User: The target is an (S)-ureidoglycine aminohydrolase cupin domain-containing protein.

Target sequence: MSDRLIRFDKAAMEPETGAPDKAKVRSGRPTQKTWNFEDDGNGLFAGIWESSAGEWDVEYTEWEFFHILEGVSVLTEEGGEPVKLTAGDSFVIRPGFKGRWRVVEPTKKHYVVKV

Starting minibinder: RREYLNRRVEVKLRFEGVPPEVARLVLVWFRLRNASIREARPGVYEVDVTRRFVERNERSLRRLLNWIREEFGNLSITVEPGDDRVVITIKRVQ

Modelled complex:
Amino acid sequence: MSDRLIRFDKAAMEPETGAPDKAKVRSGRPTQKTWNFEDDGNGLFAGIWESSAGEWDVEYTEWEFFHILEGVSVLTEEGGEPVKLTAGDSFVIRPGFKGRWRVVEPTKKHYVVKV
Amino acid sequence: RREYLNRRVEVKLRFEGVPPEVARLVLVWFRLRNASIREARPGVYEVDVTRRFVERNERSLRRLLNWIREEFGNLSITVEPGDDRVVITIKRVQ
């Protein structure tokens, strides 16, 4: 089907569930769900991500826009100050970002990723 | 069956002489699906998933690998299937 308008409907798709690599987890036991509603076959993704509480190291080799739907997280780049993420906040992470993501209250976001 | 779909599958990714963007495309594809990825040695990664993950995502992975094959000419992509282990090797050919 040539569907040029895609609704982000979680009920229509089973999420991919997982966790950060154990070696990267700093605290907690975060569990994550991802719905990739857009996947163009060459590195463009868009969808919904959710995580339970925990903290893990992140390193971005991709570009990401995200908008926080719910919850409280803190994102800290190495050498930088913590940045609080709450509902209504939008950000862009550029390739090369290295730091940590701490989920304080279970967090949900819309995202767009380009590799 | 449900027990089969819950079985663990190791996906071994081997990148030999490929452009860095090729490895990024594949690794990010797995990471965005919440797969646990470990670098066993330079250019060799081990991904721990389930049979269900493999079954659900086979078409999407095949599309990505085909696109890589078409876009980056001079790459050999080999997929060695298996119930407990899948080996994907991407290497530069001359």

Reply: All structures and binding outcomes here are computed predictions, not measurements.

User: Do F53Y and R56K together improve the binder's predicted binding?

Reply: No, they make predicted binding far worse. In the binder's third helix, Phe53 rests against target Glu16, while Arg56 forms a salt bridge with that glutamate and hydrogen bonds to the target backbone at Glu14 and Pro15. The variant has no reliable placement on the target. Lysine may be unable to reproduce arginine's spread of bonds, but the tyrosine could also be responsible. The starting design remains the incumbent.

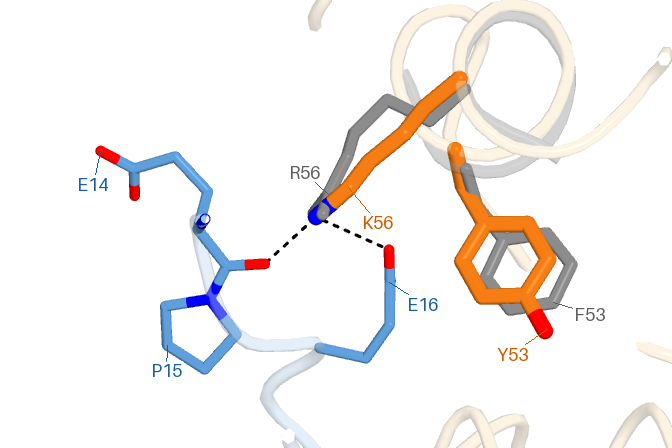
R56K and F53Y near target Glu14, Pro15 and Glu16, with old side chains in gray, new ones in orange and target residues in blue. Each close-up shows one of several predicted models, with close polar atoms joined by dashes; the text counts only contacts that most of the models share.

User: In what direction, if any, would V28I with R31M move predicted binding?

Reply: Sharply downward. In the binder's second helix, Val28 sits against target Glu62 and Val115, and Arg31 pairs with the charge of Glu62. Methionine cannot make that salt bridge, and isoleucine adds bulk. Either might explain why the variant finds no convincing binding position.

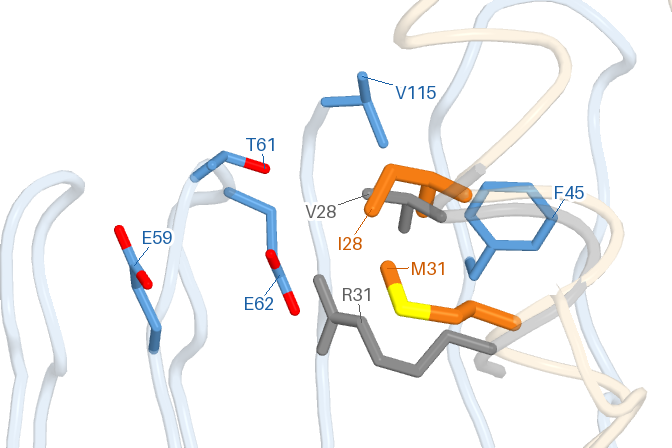
V28I and R31M beside target Phe45, Glu62 and Val115.

User: Is the R38E, W67Y variant predicted to bind worse than the incumbent?

Reply: No, it is predicted to bind far better, and becomes the incumbent. Binder Tyr67, in the third helix, lies against target Asn42 as the tryptophan did. Position 38, on the binder's second strand, has no lasting target contact before or after, but the backbone of its neighbour Ile37 gains a hydrogen bond to target Asp21. That bond may help, though neither substitution can be credited alone.

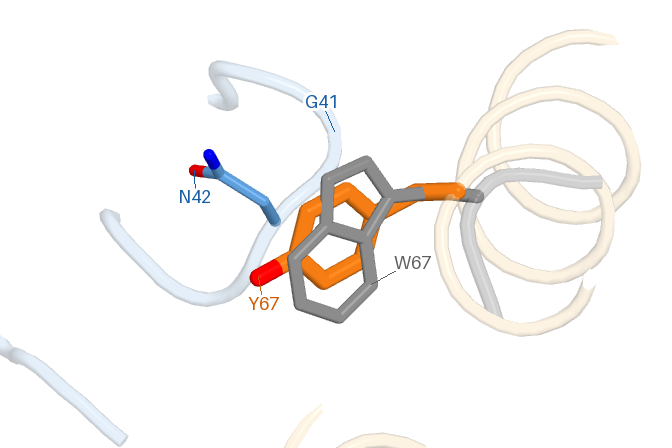
W67Y beside target Gly41 and Asn42.

User: Claim: the R31K variant and this incumbent are expected to bind about equally. True or false?

Reply: False; the variant is expected to bind better. Binder Lys31 keeps the salt bridge to target Glu62, also packs against it, and adds a hydrogen bond to the backbone of target Glu59. The shorter side chain seems to place its charge well for both partners. Elsewhere, binder Leu32 reaches target Tyr111 and binder Arg56 bonds to the backbone of target Glu14, while binder Phe53 eases off target Glu16. R31K is carried forward.

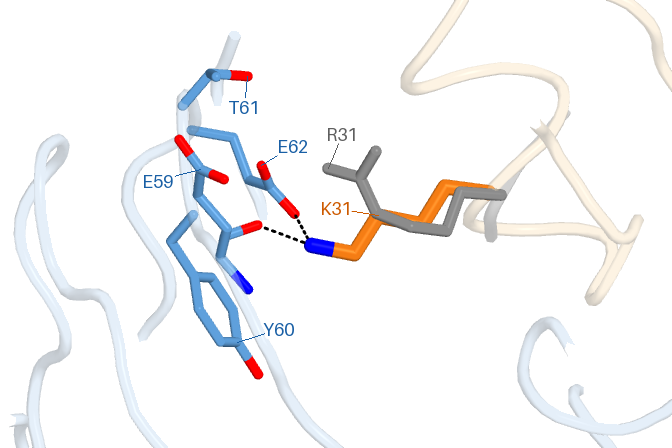
R31K with target Glu59, Tyr60, Thr61 and Glu62.

User: Does K31I reduce predicted binding?

Reply: Yes, greatly. Isoleucine has neither a charge for target Glu62 nor a side-chain donor for the backbone of target Glu59, and it holds no steady contact. This single substitution suggests that the binder depends on the lysine's amino group here.

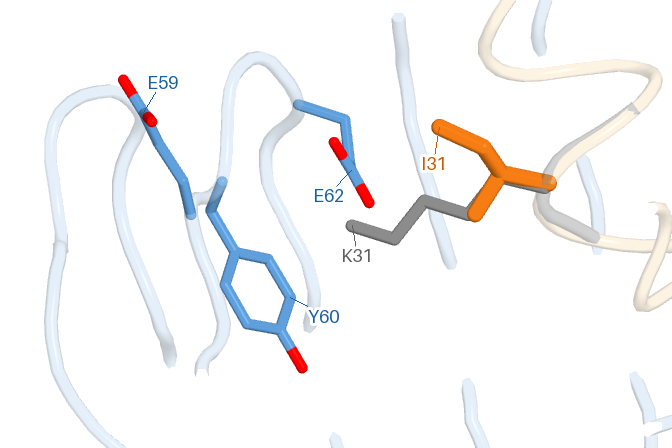
K31I with target Glu59, Tyr60 and Glu62.

User: Does R24K with F53V improve modelled binding?

Reply: No, it's roughly neutral, so the incumbent stays. In the second helix, binder Lys24 keeps the arginine's contact with target Thr61, adds a bond to its backbone and reaches target Val115, all without evident benefit. Binder residue 53 only grazes target Glu16 as either phenylalanine or valine, which may be why the ring is dispensable here.

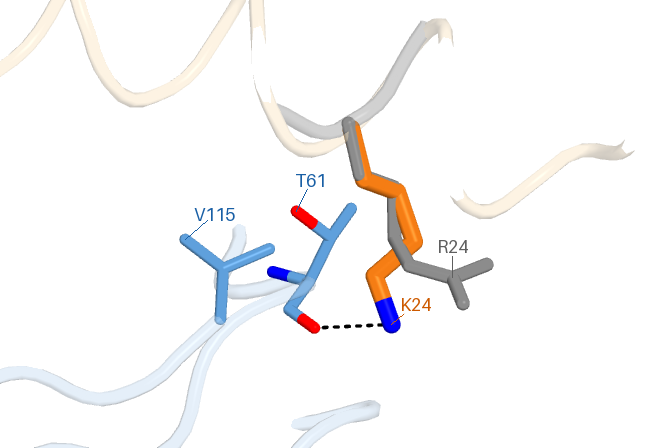
R24K near target Thr61 and Val115.

User: Which way, if any, would K31E with R33K move predicted binding?

Reply: Steeply downward, with no dependable bound arrangement. K31E puts a negative charge where the binder faced target Glu62, so repulsion is plausible. Binder Arg33, also in the second helix, lies against target Glu16 and forms a salt bridge with target Asp39. Lysine keeps that charge with less reach, and its share of the loss is unknown.

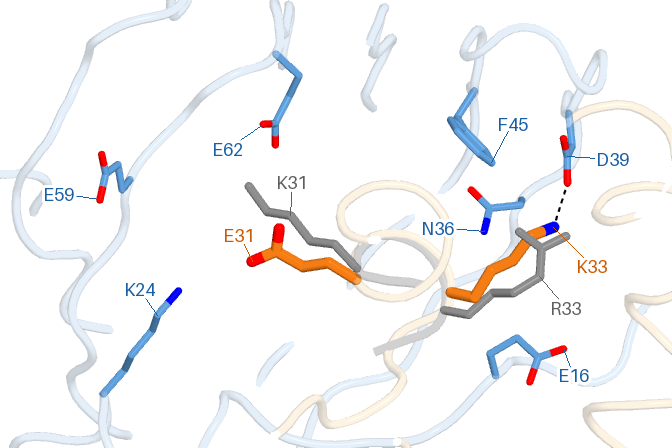
R33K and K31E among target Glu16, Asp39, Glu59 and Glu62.

User: Is the R24H, R63I variant expected to bind worse than the incumbent?

Reply: No, it is predicted to be equivalent, and is not adopted. Binder His24 leans on target Thr61 as the arginine did. In the third helix, binder Arg63 only brushes target Asp39, Asp40 and Gly41, and isoleucine brushes just Gly41. Binder Asn34 also picks up target Gln32. Neither arginine's charge appears essential.

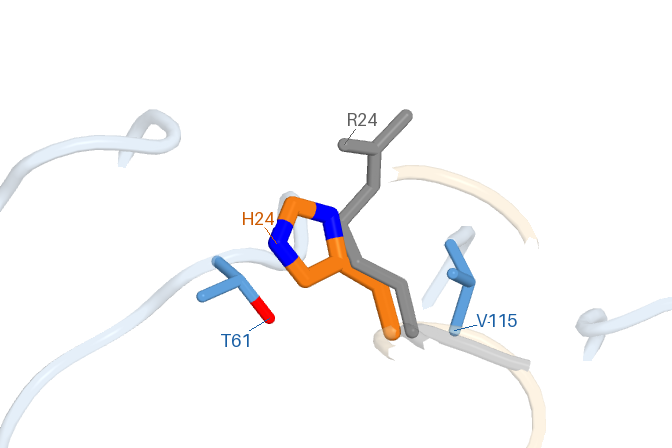
R24H near target Thr61 and Val115.

User: Claim: L32K with R33I leaves predicted binding about the same. True or false?

Reply: False; the variant is predicted to bind far worse and cannot be placed with confidence. Binder Leu32 nestles against target Phe45, Tyr111 and Val113, with its backbone bonded to target Asn36. Lysine would bring a charge to that hydrophobic patch, while isoleucine at binder position 33 gives up the salt bridge to target Asp39. Both could be costly.

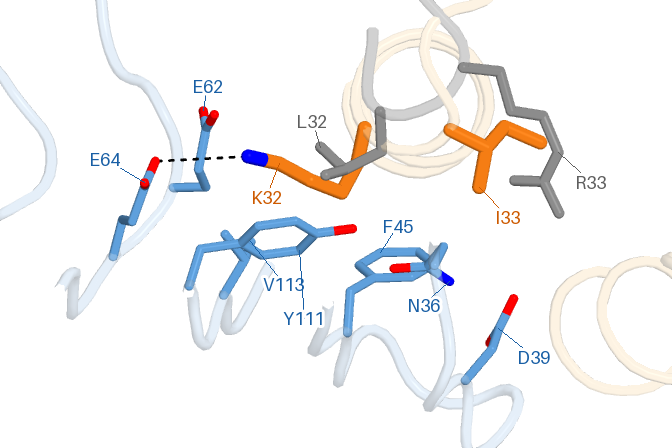
L32K and R33I among target Asp39, Phe45, Tyr111 and Val113.

User: Does N57L reduce modelled binding?

Reply: Yes, it does. Binder Asn57, in the third helix, hydrogen bonds to target Glu16, whereas leucine can only rest against it. Binder Arg56 also loses its bond to the backbone of target Glu14. The carboxylate of Glu16 seems to prefer a polar partner here.

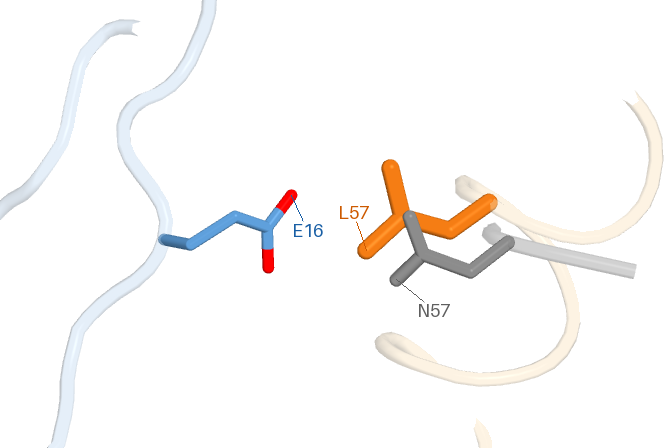
N57L beside target Glu16.

User: Does L25V improve predicted binding?

Reply: No, it makes predicted binding far worse. Binder Leu25, in the second helix, spans target Asn42 and Val115, but valine reaches only Val115. The binder also loses the packing of Lys31 on target Glu62, that of Leu32 on target Tyr111, and the bond from Arg56 to target Glu14. Such scattered losses suggest a shift in how the binder sits.

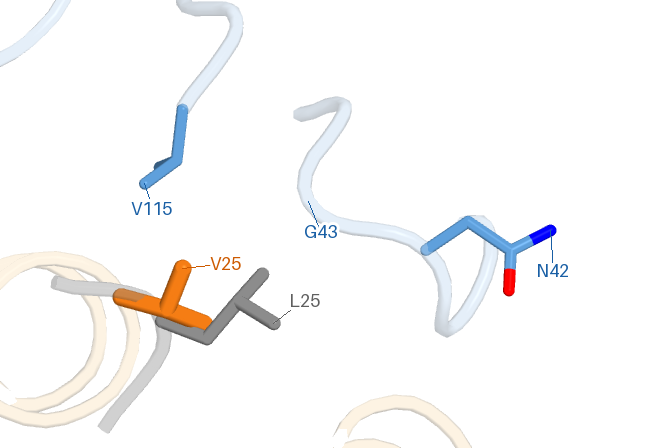
L25V with target Asn42, Gly43 and Val115.

User: In what direction, if any, would R33A with E38D move computed binding?

Reply: Far downward. Binder Ala33 still touches target Glu16 but has no salt bridge to target Asp39, and binder Asp38 brings its negative charge close to target Asp21, which the glutamate only skimmed. Binder Leu32 leaves target Tyr111 and switches its backbone bond from target Asn36 to Thr34. Both charge effects look unfavorable, and new packing on target Gln32 and Glu16 does not compensate.

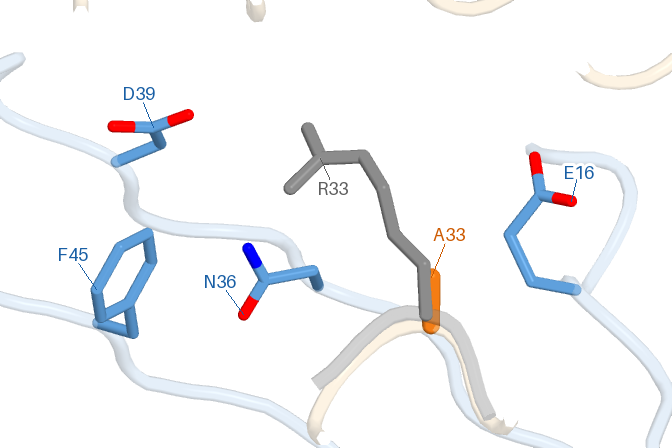
R33A among target Glu16, Asn36, Asp39 and Phe45.

User: Is the V28A, E38K variant predicted to bind worse than the incumbent?

Reply: Yes, far worse. Binder Ala28 retains target Val115 but loses the valine's contact with target Glu62. Binder Lys38 only skims target Asp21, forming no salt bridge despite the opposite charge. The bond to target Glu14 goes, and a contact with target Gln32 appears. Thinner packing is a plausible cause, though the substitutions are not separated.

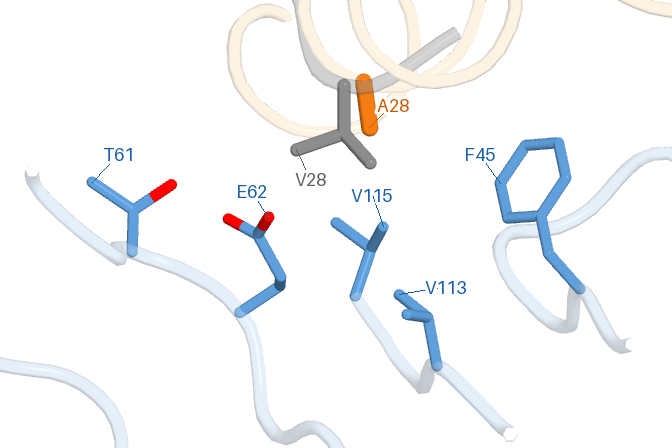
V28A with target Phe45, Glu62 and Val115.

User: Claim: the L25A, L32R variant and the incumbent are modelled to bind about equally. True or false?

Reply: False; the variant is modelled to bind worse. Binder Ala25 loses target Asn42 and hardly reaches Val115. Binder Arg32 keeps target Phe45 and Val113 and gains salt bridges to Glu62 and Glu64, but loses Tyr111 and approaches the like charge of target Lys109. Lost packing and repulsion may outweigh both the bridges and a new bond from binder Tyr67 to target Asn42.

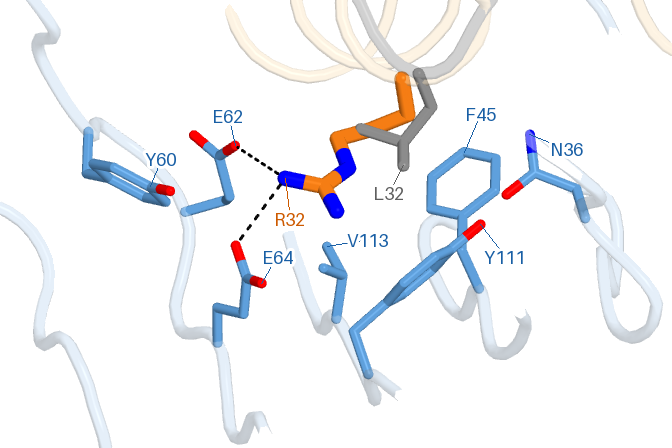
L32R among target Phe45, Glu62, Glu64, Tyr111 and Val113.

User: Does L32R reduce predicted binding when paired with L25I?

Reply: Yes, severely. Binder Arg32 makes the same trade, and binder Ile25 holds target Val115 but not Asn42. Isoleucine fares worse than alanine in this pairing, so size alone is no explanation. Since valine also does poorly, branching close to the backbone may suit this helical position badly.

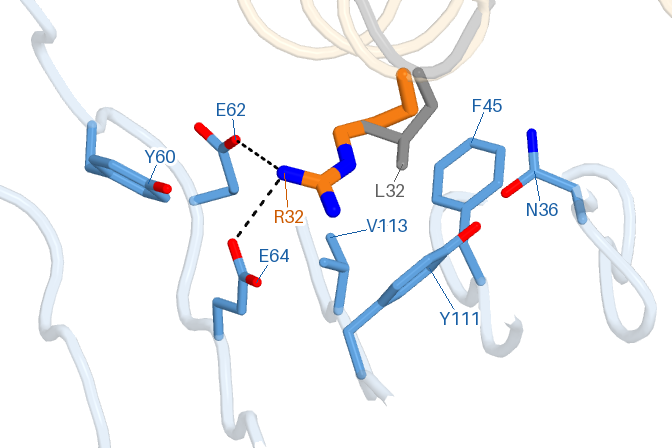
L32R with target Asn36, Phe45, Glu62 and Glu64.

User: Does K31R with N34G improve expected binding?

Reply: No, expected binding is far worse, with no trustworthy bound structure. Binder Asn34, in a loop, hydrogen bonds to target Thr34 and the backbone of target Glu16, and lies against Gly18. Glycine removes that side chain and adds flexibility. K31R merely restores an earlier incumbent that did settle on the target, which points to N34G as the cause of the lost placement.

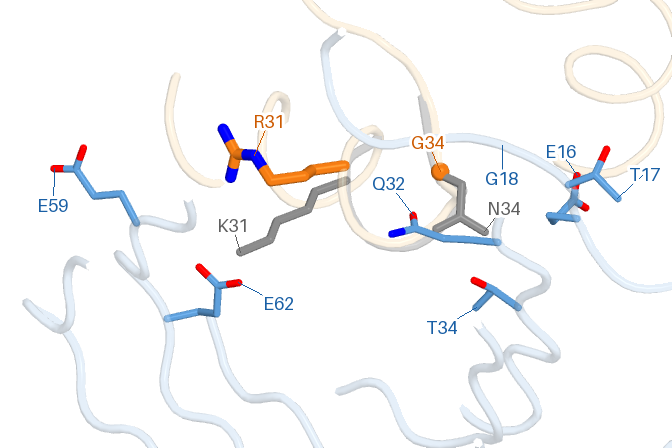
N34G and K31R near target Glu16, Gly18, Thr34 and Glu62.

User: Which way, if any, would K31I with R63N move predicted binding?

Reply: Strongly downward, and the variant's position on the target is uncertain. Binder Arg63 has only glancing contacts, whereas binder Lys31 engages target Glu59 and Glu62. K31I is already very damaging alone, so it probably accounts for much of the drop.

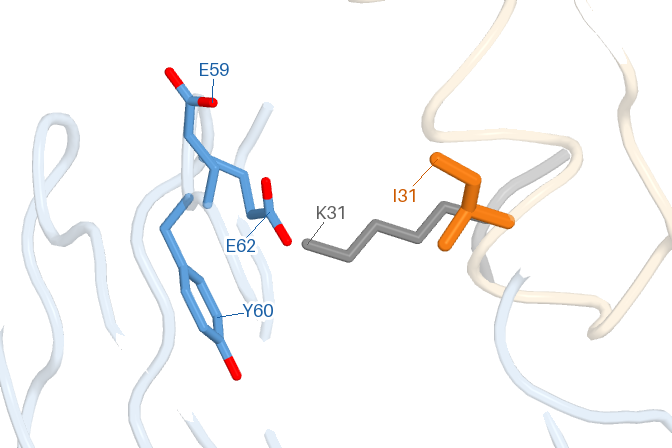
K31I beside target Glu59, Tyr60 and Glu62.

User: Is the W29Y, L32V variant predicted to bind worse than the incumbent?

Reply: No, it is predicted to bind better, and takes over as incumbent. In the second helix, binder Tyr29 settles against target Phe45, which the tryptophan only grazed. Binder Val32 keeps target Phe45, Tyr111 and Val113, packs against Asn36, and moves its backbone bond to target Thr34. Binder Val28, Asn34 and Phe53 gain packing on target Phe45, Gln32 and Glu16 respectively, though the bond to target Glu14 is lost. Together, the smaller side chains may let the helix fit more snugly.

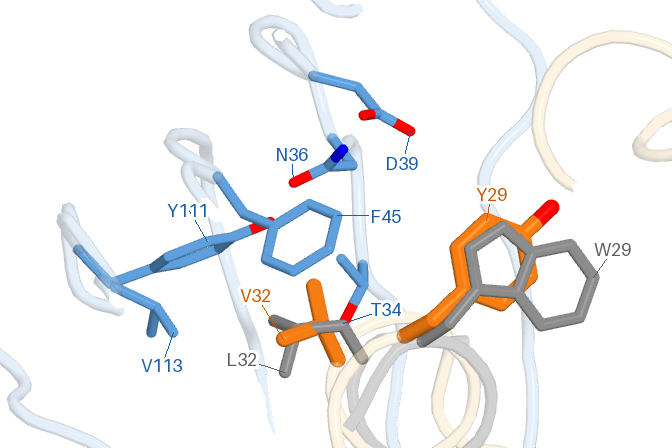
L32V and W29Y among target Thr34, Asn36, Phe45, Tyr111 and Val113.

User: Claim: K31E with I37S leaves predicted binding about level with this incumbent. True or false?

Reply: False; the variant is predicted to bind far worse. Binder Glu31 keeps none of the lysine's hold on target Glu59 and Glu62, probably because like charges repel, and binder Arg56 stops packing against target Glu16. Binder residue 37 scarcely meets target Asp21 in either form, so the charge reversal is the likelier cause.

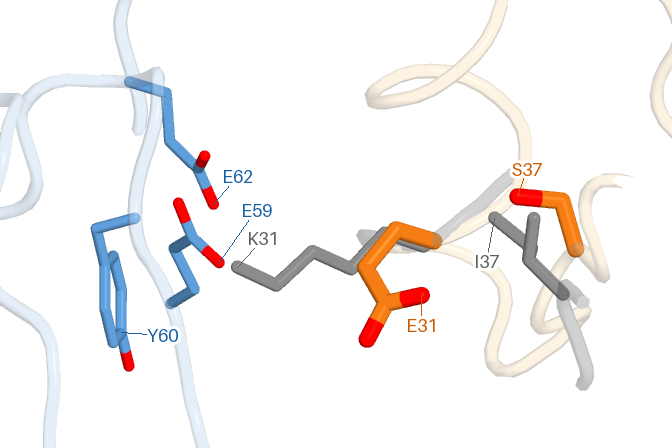
K31E and I37S, with target Glu59, Tyr60 and Glu62.

User: Which design is best overall, and what does this target want from a binder?

Reply: The best carries W29Y, R31K, L32V, R38E and W67Y. It is predicted to bind far better than the start, with a confidently modelled interface.

Final sequence: RREYLNRRVEVKLRFEGVPPEVARLVLVYFKVRNASIEEARPGVYEVDVTRRFVERNERSLRRLLNYIREEFGNLSITVEPGDDRVVITIKRVQ

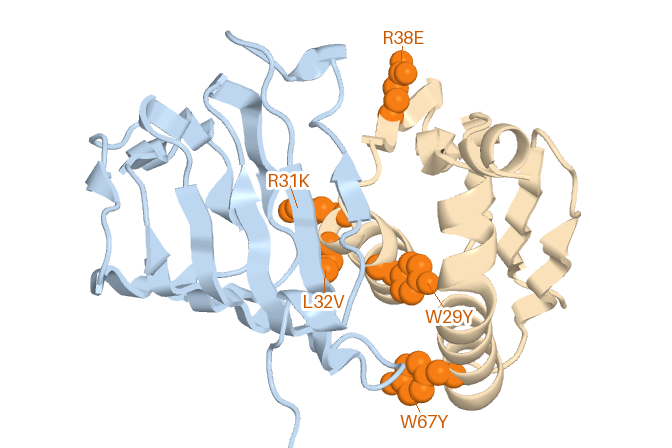
The whole final complex, with the target in pale blue, the binder in pale orange and side chains that differ from the start as orange spheres.

The predictions favor a second helix that lays uncharged side chains across target Phe45, Tyr111, Val113 and Val115. On the binder, that means leucine at 25, valine at 28, and tyrosine at 29 paired with valine at 32.

Around this patch, they favor positive charges and hydrogen bond donors facing the target's acids. The clearest case is binder Lys31 at target Glu62, followed by binder Asn57 at target Glu16. Binder Arg33 at target Asp39 and binder Arg56 at target Glu16 also look worth keeping, though that evidence comes from paired substitutions. Binder Asn34 appears to anchor the loop, Glu38 and Tyr67 are favored as a pair, and positions 24 and 63 allow some variety.

The predictions argue against a hydrophobic or acidic residue at binder position 31, valine or isoleucine at 25, glycine at 34 and leucine at 57. Every variant with a positive charge at 32 also fares worse, even when it adds salt bridges, so a new contact needs weighing against the packing it displaces.